# Mutations of a minibinder against a DUF222 domain-containing protein

The target is a DUF222 domain-containing protein from Actinomycetes, possibly a single domain of it. Its binding site combines glycine-rich helical segments, exposed arginines and loops bearing leucines.

Target sequence: MREQDPRVPADVEQYLIELFARAGQLGGSIGGGVGAGGAGALGGGRGGAKGGARGAMRLRTVVEDRGTVAPLTRDEALQKLTSAFPKLIPLPTADAAVRVAIPLGLTGLQQVVVDILVPASSDGQQLPLVRTYCKEGLLSRKPAARIADQVANALQNQ

Starting binder, 63 residues: MTAKEQIKAFLEELKKQHPELAEGLDELARKVDEAPFEDYDDGEILVIGLHSIDEVYGEAELQ

Modelled complex:
């Protein structure tokens, strides 16, 4: 496995690898219908899933952090996120107060995972941190950064 | 057909169905040609290409 940013939790990395396996499964099916020459090598959906997982393991996970301007409870953060991103997918977390995936694009294979981190307070006054994660494609349209900005803005809104 | 050729053929079909995305899809086709995939197998290249297509569509949604 390629070395990843130490801020990426192992369960987030695994979730992102599974997204690429799904993309590979879809691609294996398409290859069987389009060009023909490579379809046998991918073996339909299963071969494509393995190739997708391997591709994801080779890619660095982009991480973006944004600060917030006011304290929020878990429920307030989730309500604001759900309002801004109605298609978000709640994810399990041991570390973050809130974790969601935000699907983008045509198929939802491009997703940005978002953590809202509330630091353990030894001094009691820390503001939540927005952290986004994405395995970005060839164009690097910066979805992790764009979603981080939109999340930070959504958490400011009433 | 190589994975690069498969991705580019799919991009041409998508441009016919979604002409409003043609500029992003053309840029992706150029990036696919330029990509240095010396050590990647065909499956890895294909999935990265498909994932990148979703970035084009996702950027349109973020606009």
């Amino acid at each position: 496995m390629r070395e990843q940013d130490p801020r990426v939790p192992a369960d987030v990395e695994q979730y992102l690898i599974e997204l690429f396996a799904r993309a590979g499964q879809l691609g294996g099916s398409i290859g069987g219908g389009v060009g023909a020459g490579g379809a046998g090598a991918l073996g339909g959906g299963r071969g494509g899933a393995k190739g997708g997982a391997r591709g994801a393991m080779r890619l660095r996970t982009v991480v973006e952090d944004r600060g917030t301007v006011a304290p929020l409870t878990r429920d307030e953060a989730l309500q604001k996120l759900t309002s801004a991103f109605p298609k978000l997918i709640p994810l399990p977390t041991a570390d973050a107060a809130v974790r969601v995936a935000i699907p983008l694009g045509l198929t939802g294979l491009q997703q940005v995972v978002v953590d809202i981190l509330v630091p353990a307070s030894s001094d009691g006054q820390q503001l939540p941190l927005v952290r986004t994660y994405c395995k970005e494609g060839l164009l690097s349209r910066k979805p992790a950064a764009r979603i981080a900005d939109q999340v930070a803005n959504a958490l400011q809104n009433q | 057909m190589t994975a690069k050729e498969q991705i580019k053929a799919f991009l041409e079909e998508l441009k016919k169905q979604h002409p409003e995305l043609a500029e992003g899809l053309d840029e992706l086709a150029r990036k696919v040609d330029e990509a240095p995939f010396e050590d990647y197998d065909d499956g890895e290249i294909l999935v990265i290409g498909l994932h990148s297509i979703d970035e084009v569509y996702g950027e349109a949604e973020l606009q």

All structures and binding effects described here come from computation, and none has been measured. Every mutation is in the binder, and each mutant is compared with the baseline, the best design up to that point.

## Proline in place of Leu28

This mutant ranks worse, and its position on the target is uncertain. Leu28, in helix 2, rests against target Leu138 and Leu139. Proline probably gives up this hydrophobic contact and, lacking a backbone NH, may distort the helix.

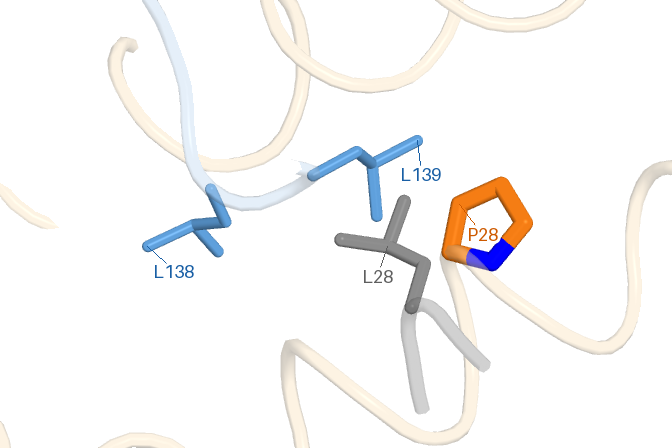
Proline in place of Leu28 near target Leu138 and Leu139, with the old side chain gray, the new one orange and target residues blue. Each close-up shows one of several predicted models, with close polar atoms joined by dashes; some don't hold up in repeat predictions, and the text doesn't count them.

## Phenylalanine in place of Glu55

The mutation is predicted to impair binding and yields no reliable complex. Glu55, in helix 3, hydrogen-bonds to target Gln110 and the Gly137 backbone. A phenyl ring can make neither bond, which may outweigh removing a negative charge near target Glu136.

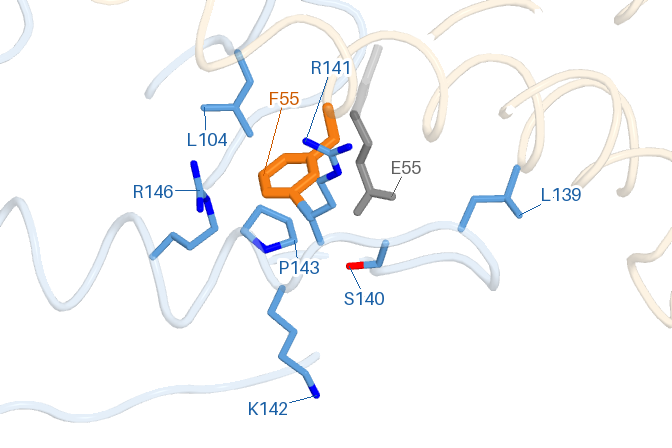
Phenylalanine in place of Glu55, with target Leu139, Arg141 and Pro143.

## Tyrosine in place of Leu28, lysine in place of Asp41, alanine in place of Glu44

The triple mutant comes out behind in the prediction, with no dependable placement. Asp41, in a loop, forms a salt bridge with target Arg54, and Glu44, in helix 3, with both Arg54 and Arg58. Reversing one charge and removing the other plausibly hurts, although the change at Leu28 may contribute.

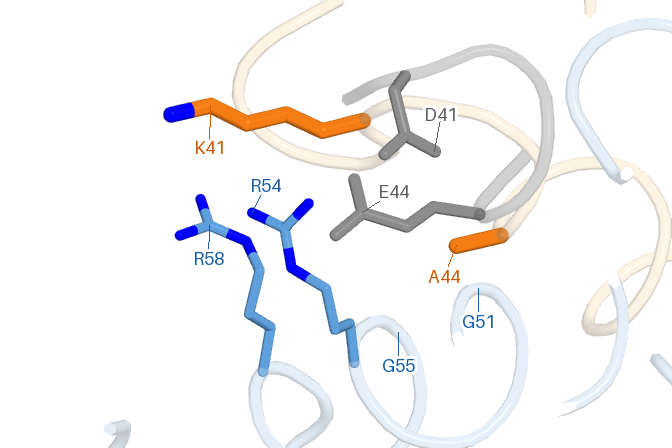
Lysine in place of Asp41 and alanine in place of Glu44, with target Arg54 and Arg58.

## Tyrosine in place of Glu27, glutamate in place of Lys31, histidine in place of Tyr40

This combination is inferior by the score, and its docking is doubtful. In the baseline, Glu27 and Lys31 of helix 2 touch target Leu139, and loop residue Tyr40 lies against target Arg58. Losing the salt bridge from Glu27 to target Arg141 is one possible cause.

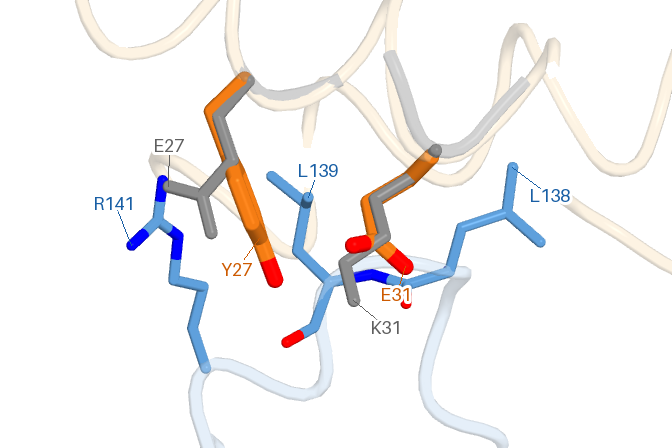
Tyrosine in place of Glu27 and glutamate in place of Lys31, overlaid on the earlier pose beside target Leu138, Leu139 and Arg141.

## Tyrosine in place of His51

Predicted affinity increases greatly, and this mutant becomes the baseline. His51, in helix 3, contacts target Phe20 and hydrogen-bonds to Gln110 and the Lys135 backbone. Tyrosine gives up the Gln110 bond but keeps the other, and packs against Phe20, Leu109, Gln110, Lys135 and Gly137. The larger ring appears to fill this pocket better while still offering a hydrogen-bond donor.

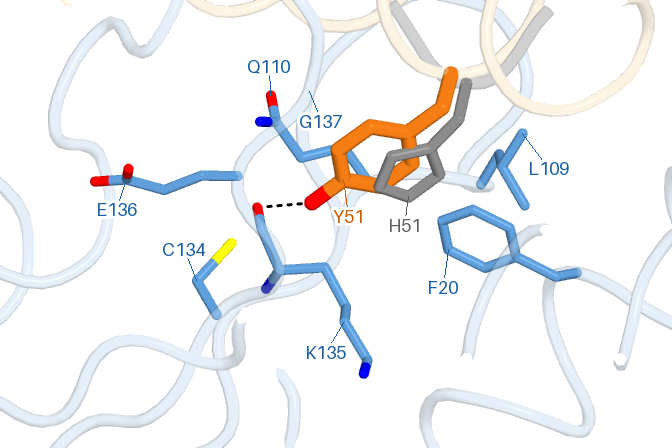
Tyrosine in place of His51, with target Phe20, Leu109, Gln110, Lys135 and Gly137.

## Tyrosine in place of Leu28

On its own, this mutation ranks worse. Tyrosine still meets target Leu138 and Leu139, but the salt bridges from Glu27 to target Arg141 and from Glu44 to target Arg54 disappear. The bulkier ring may shift the binder, a cost that new contacts from binder Phe10 and Leu21 do not repay.

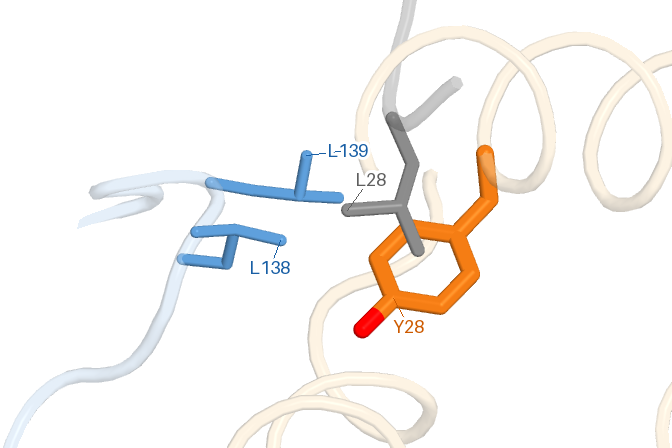
Tyrosine in place of Leu28, with target Leu138 and Leu139.

## Lysine in place of Gln6, tyrosine in place of Lys31, glutamine in place of Tyr51

Predicted affinity decreases sharply. Lys6, in helix 1, reaches target Gly38, and Tyr31 lies against target Leu139. Gln51 hydrogen-bonds to the backbone of target Leu109 and Gln110 but loses Lys135 and Gly137. The missing ring is a likely cause, though it is not isolated here.

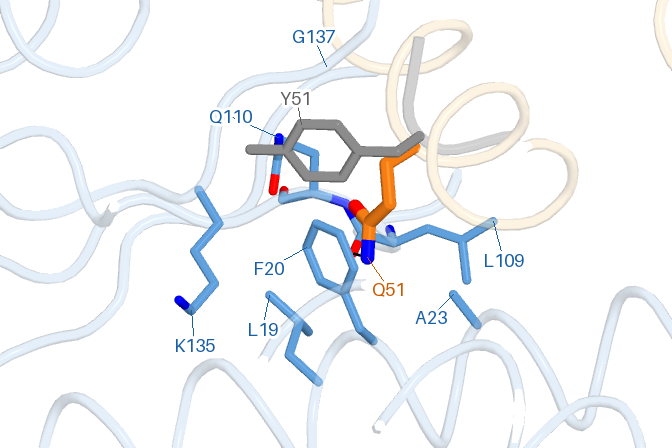
Glutamine in place of Tyr51, with target Phe20, Leu109, Gln110, Lys135 and Gly137.

## Aspartate in place of Glu59

The mutant comes out behind in the prediction. Glu59, in helix 3, forms a salt bridge with target Arg141, whereas aspartate holds no lasting contact. In this model the shorter side chain seems to fall short of its partner.

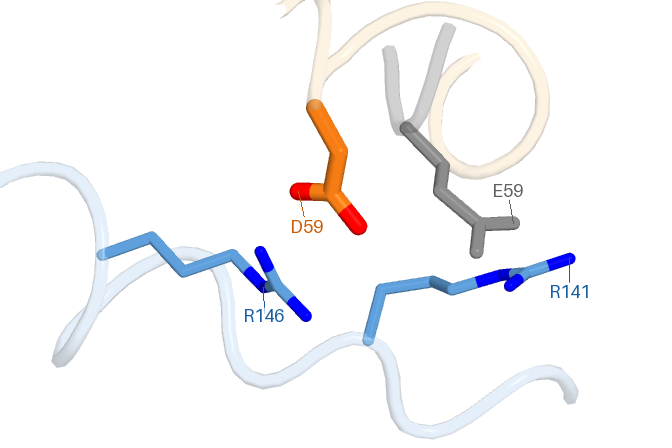
Aspartate in place of Glu59, with target Arg141 and Arg146.

## Arginine in place of Tyr51

This mutant ranks far worse. Arginine preserves the hydrogen bond to the target Lys135 backbone and still meets Phe20 and Gln110, but loses packing with Leu109, Lys135 and Gly137. The bond alone is evidently insufficient, and a flexible, charged chain probably suits the pocket less than a ring.

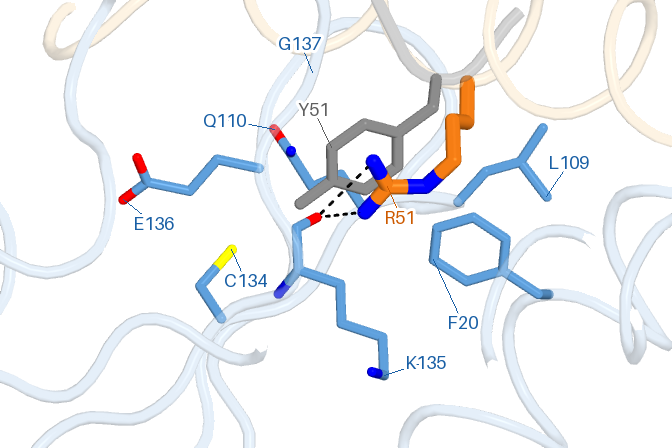
Arginine in place of Tyr51, with target Phe20, Leu109, Gln110, Lys135 and Gly137.

## Leucine in place of Phe10

The mutation is predicted to improve binding and is carried forward. Phe10, in helix 1, has no persistent target contact in the baseline, and leucine only grazes target Val34. So small a difference does not explain the gain.

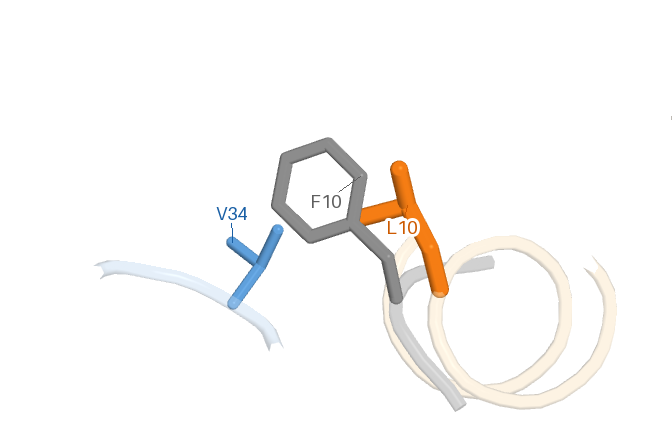
Leucine in place of Phe10, with target Val34.

## Aspartate in place of His18, glutamate in place of Asp41, aspartate in place of Glu59

Together these mutations are superior by the score, and all three join the baseline. Loop position 18 stays off the target, and Glu41 retains the salt bridge to target Arg54. Asp59 now pairs with both target Arg141 and Arg146, and adds a backbone hydrogen bond to Arg146. The same mutation ranked worse alone, so its effect may depend on context, and no single change can take the credit.

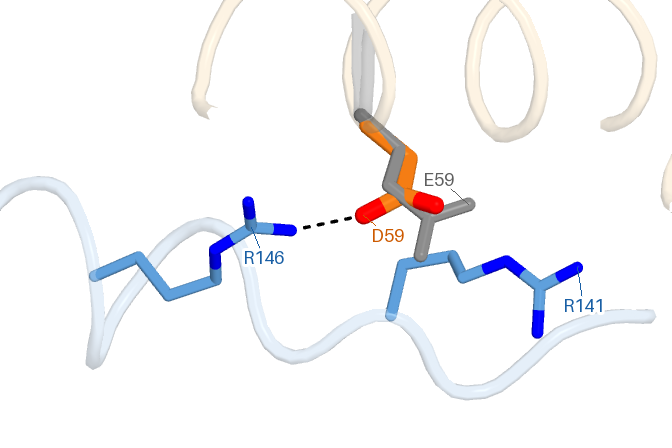
Aspartate in place of Glu59, with target Arg141 and Arg146.

## Valine in place of Leu62

Predicted affinity decreases. Leu62, at the end of helix 3, nestles among target Leu104, Pro143, Arg146 and Ile147. Valine reaches only Leu104 and Arg146, and the backbone hydrogen bonds from positions 59 and 62 to Arg146 are lost. It is probably too short to span the patch.

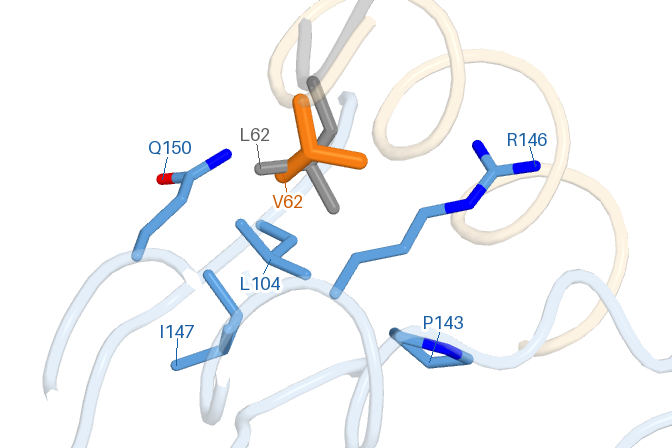
Valine in place of Leu62, with target Leu104, Pro143, Arg146 and Ile147.

## Histidine in place of Lys31

The mutant ranks about level, so the baseline stands. Histidine sits more closely against target Leu138 and Leu139 than lysine, which only brushes them, but the extra contact brings no evident benefit.

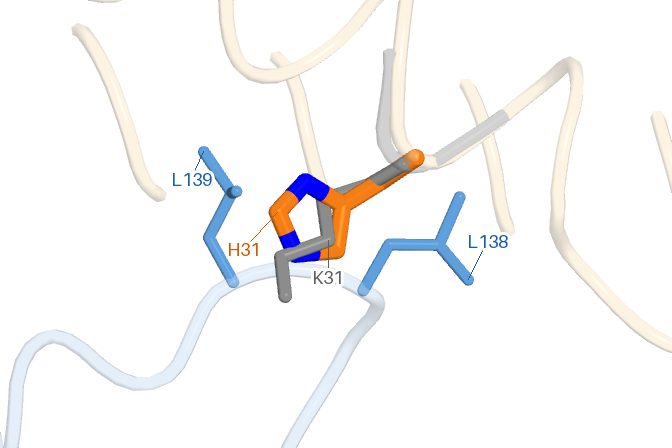
Histidine in place of Lys31, with target Leu138 and Leu139.

## Histidine in place of Gly43, leucine in place of Ile48, arginine in place of Tyr51

These helix 3 mutations are predicted to impair binding severely. His43 leans on target Gly51, but Leu48 keeps only Leu138 of the target residues that isoleucine touches, losing Gly55, Arg58 and Leu59. Arg51 again misses target Gly137. That arginine was very costly alone, so the share of the other two is unclear.

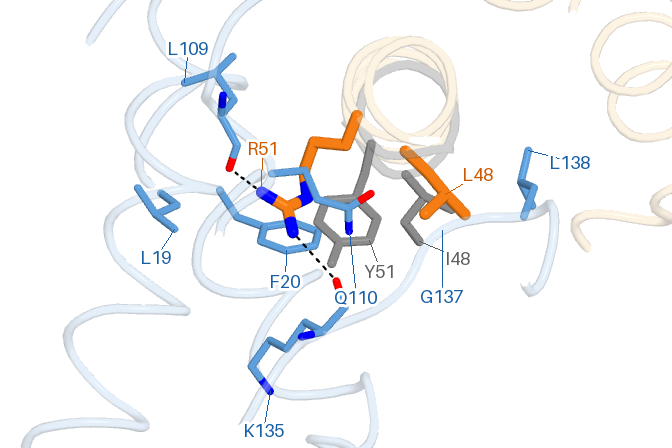
Arginine in place of Tyr51 and leucine in place of Ile48, with target Phe20, Leu109, Gly137 and Leu138.

## Arginine in place of Leu50, glycine in place of Asp59, phenylalanine in place of Leu62

This set, also in helix 3, ranks worse. Arg50 gains a hydrogen bond to the target Ala23 backbone and contacts Ile30 and Leu109. However, Gly59 forfeits the salt bridges to target Arg141 and Arg146, and Phe62 retains only target Leu104. A loosened helix end probably outweighs the gains.

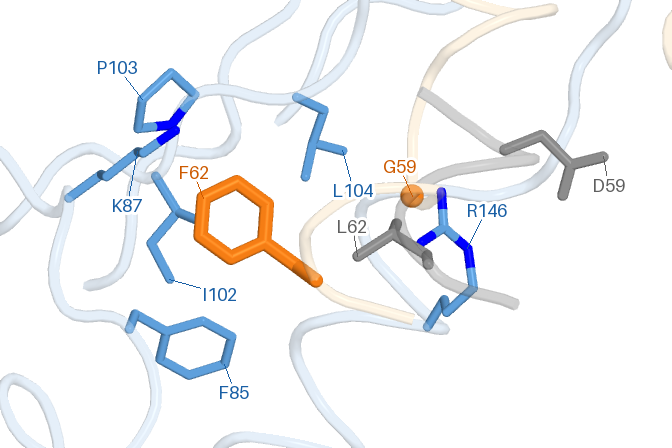
Phenylalanine in place of Leu62 and glycine in place of Asp59, with the old binder overlaid on the new pose near target Leu104 and Arg146.

## Glutamine in place of Gly24, isoleucine in place of Tyr51, isoleucine in place of Leu62

The mutant comes out far behind in the prediction. Gln24, in helix 2, remains as marginal to the interface as glycine. Ile51 touches only target Phe20 and Gln110, without the Lys135 hydrogen bond, and Ile62 touches only target Arg146. Both losses may matter, suggesting that hydrophobicity needs the appropriate shape.

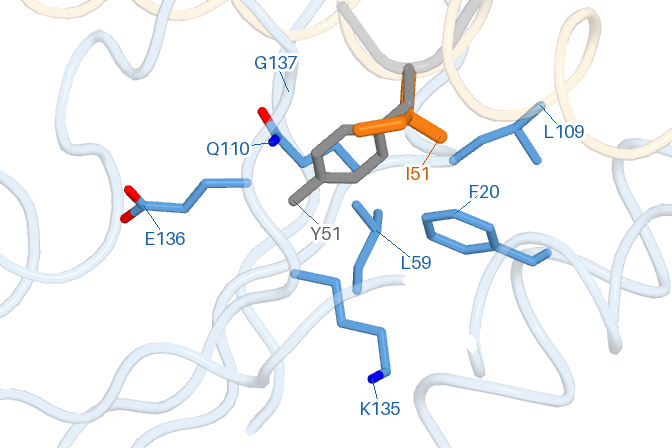
Isoleucine in place of Tyr51, with target Phe20, Leu109, Gln110, Lys135 and Gly137.

## Methionine in place of Gln6

Predicted affinity is essentially unchanged, and the mutation is not retained. Gln6 skims target Gly38 and Ala39, while methionine makes no sustained contact, as fits a peripheral position.

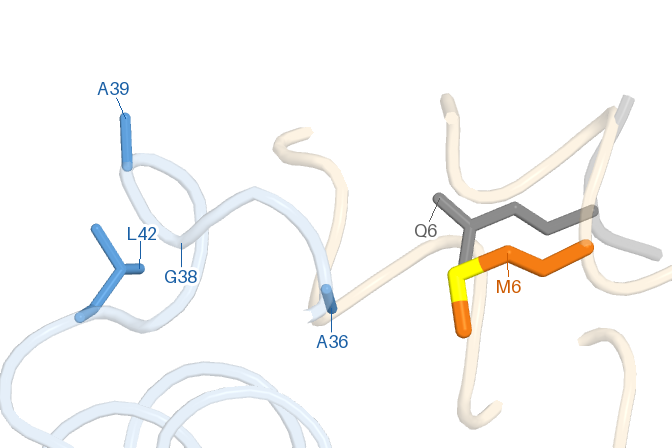
Methionine in place of Gln6, with target Gly38 and Ala39.

## The final design and what the target favors

The best design carries Leu10, Asp18, Glu41, Tyr51 and Asp59. It ranks far better than the start, and its interface is modelled with confidence.

Final sequence: MTAKEQIKALLEELKKQDPELAEGLDELARKVDEAPFEDYEDGEILVIGLYSIDEVYGDAELQ

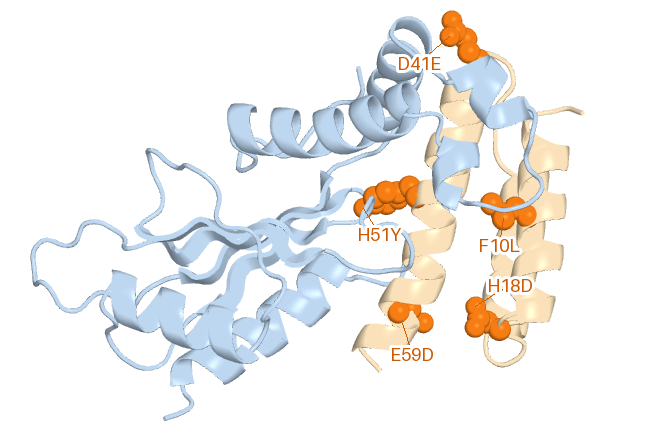
The final complex, with the target pale blue, the binder pale orange and side chains that differ from the start as orange spheres.

The predictions favor an interface built on helix 3, above all on tyrosine at position 51, which fills the pocket between target Phe20, Leu109 and Gly137 while bonding to the Lys135 backbone. They also favor leucine at 28 against target Leu138 and Leu139, and leucine at 62 between target Leu104 and Ile147. Leucine at 10 helps for unclear reasons. Ile48 packs broadly, though it is never varied alone.

Acidic side chains supply the polar contacts. Glu55 and the untested Asp54 hydrogen-bond to target loop backbones. Positions 41 and 44 pair with target Arg54 and Arg58, and positions 27 and 59 with Arg141, the latter also with Arg146. The preferred length at 59 appears to depend on context.

The predictions argue against replacing Tyr51, putting proline or tyrosine at 28, phenylalanine at 55 or valine at 62, and, less directly, removing the acids that face the target's arginines. Methionine at 6 and histidine at 31 are tolerated without predicted gain.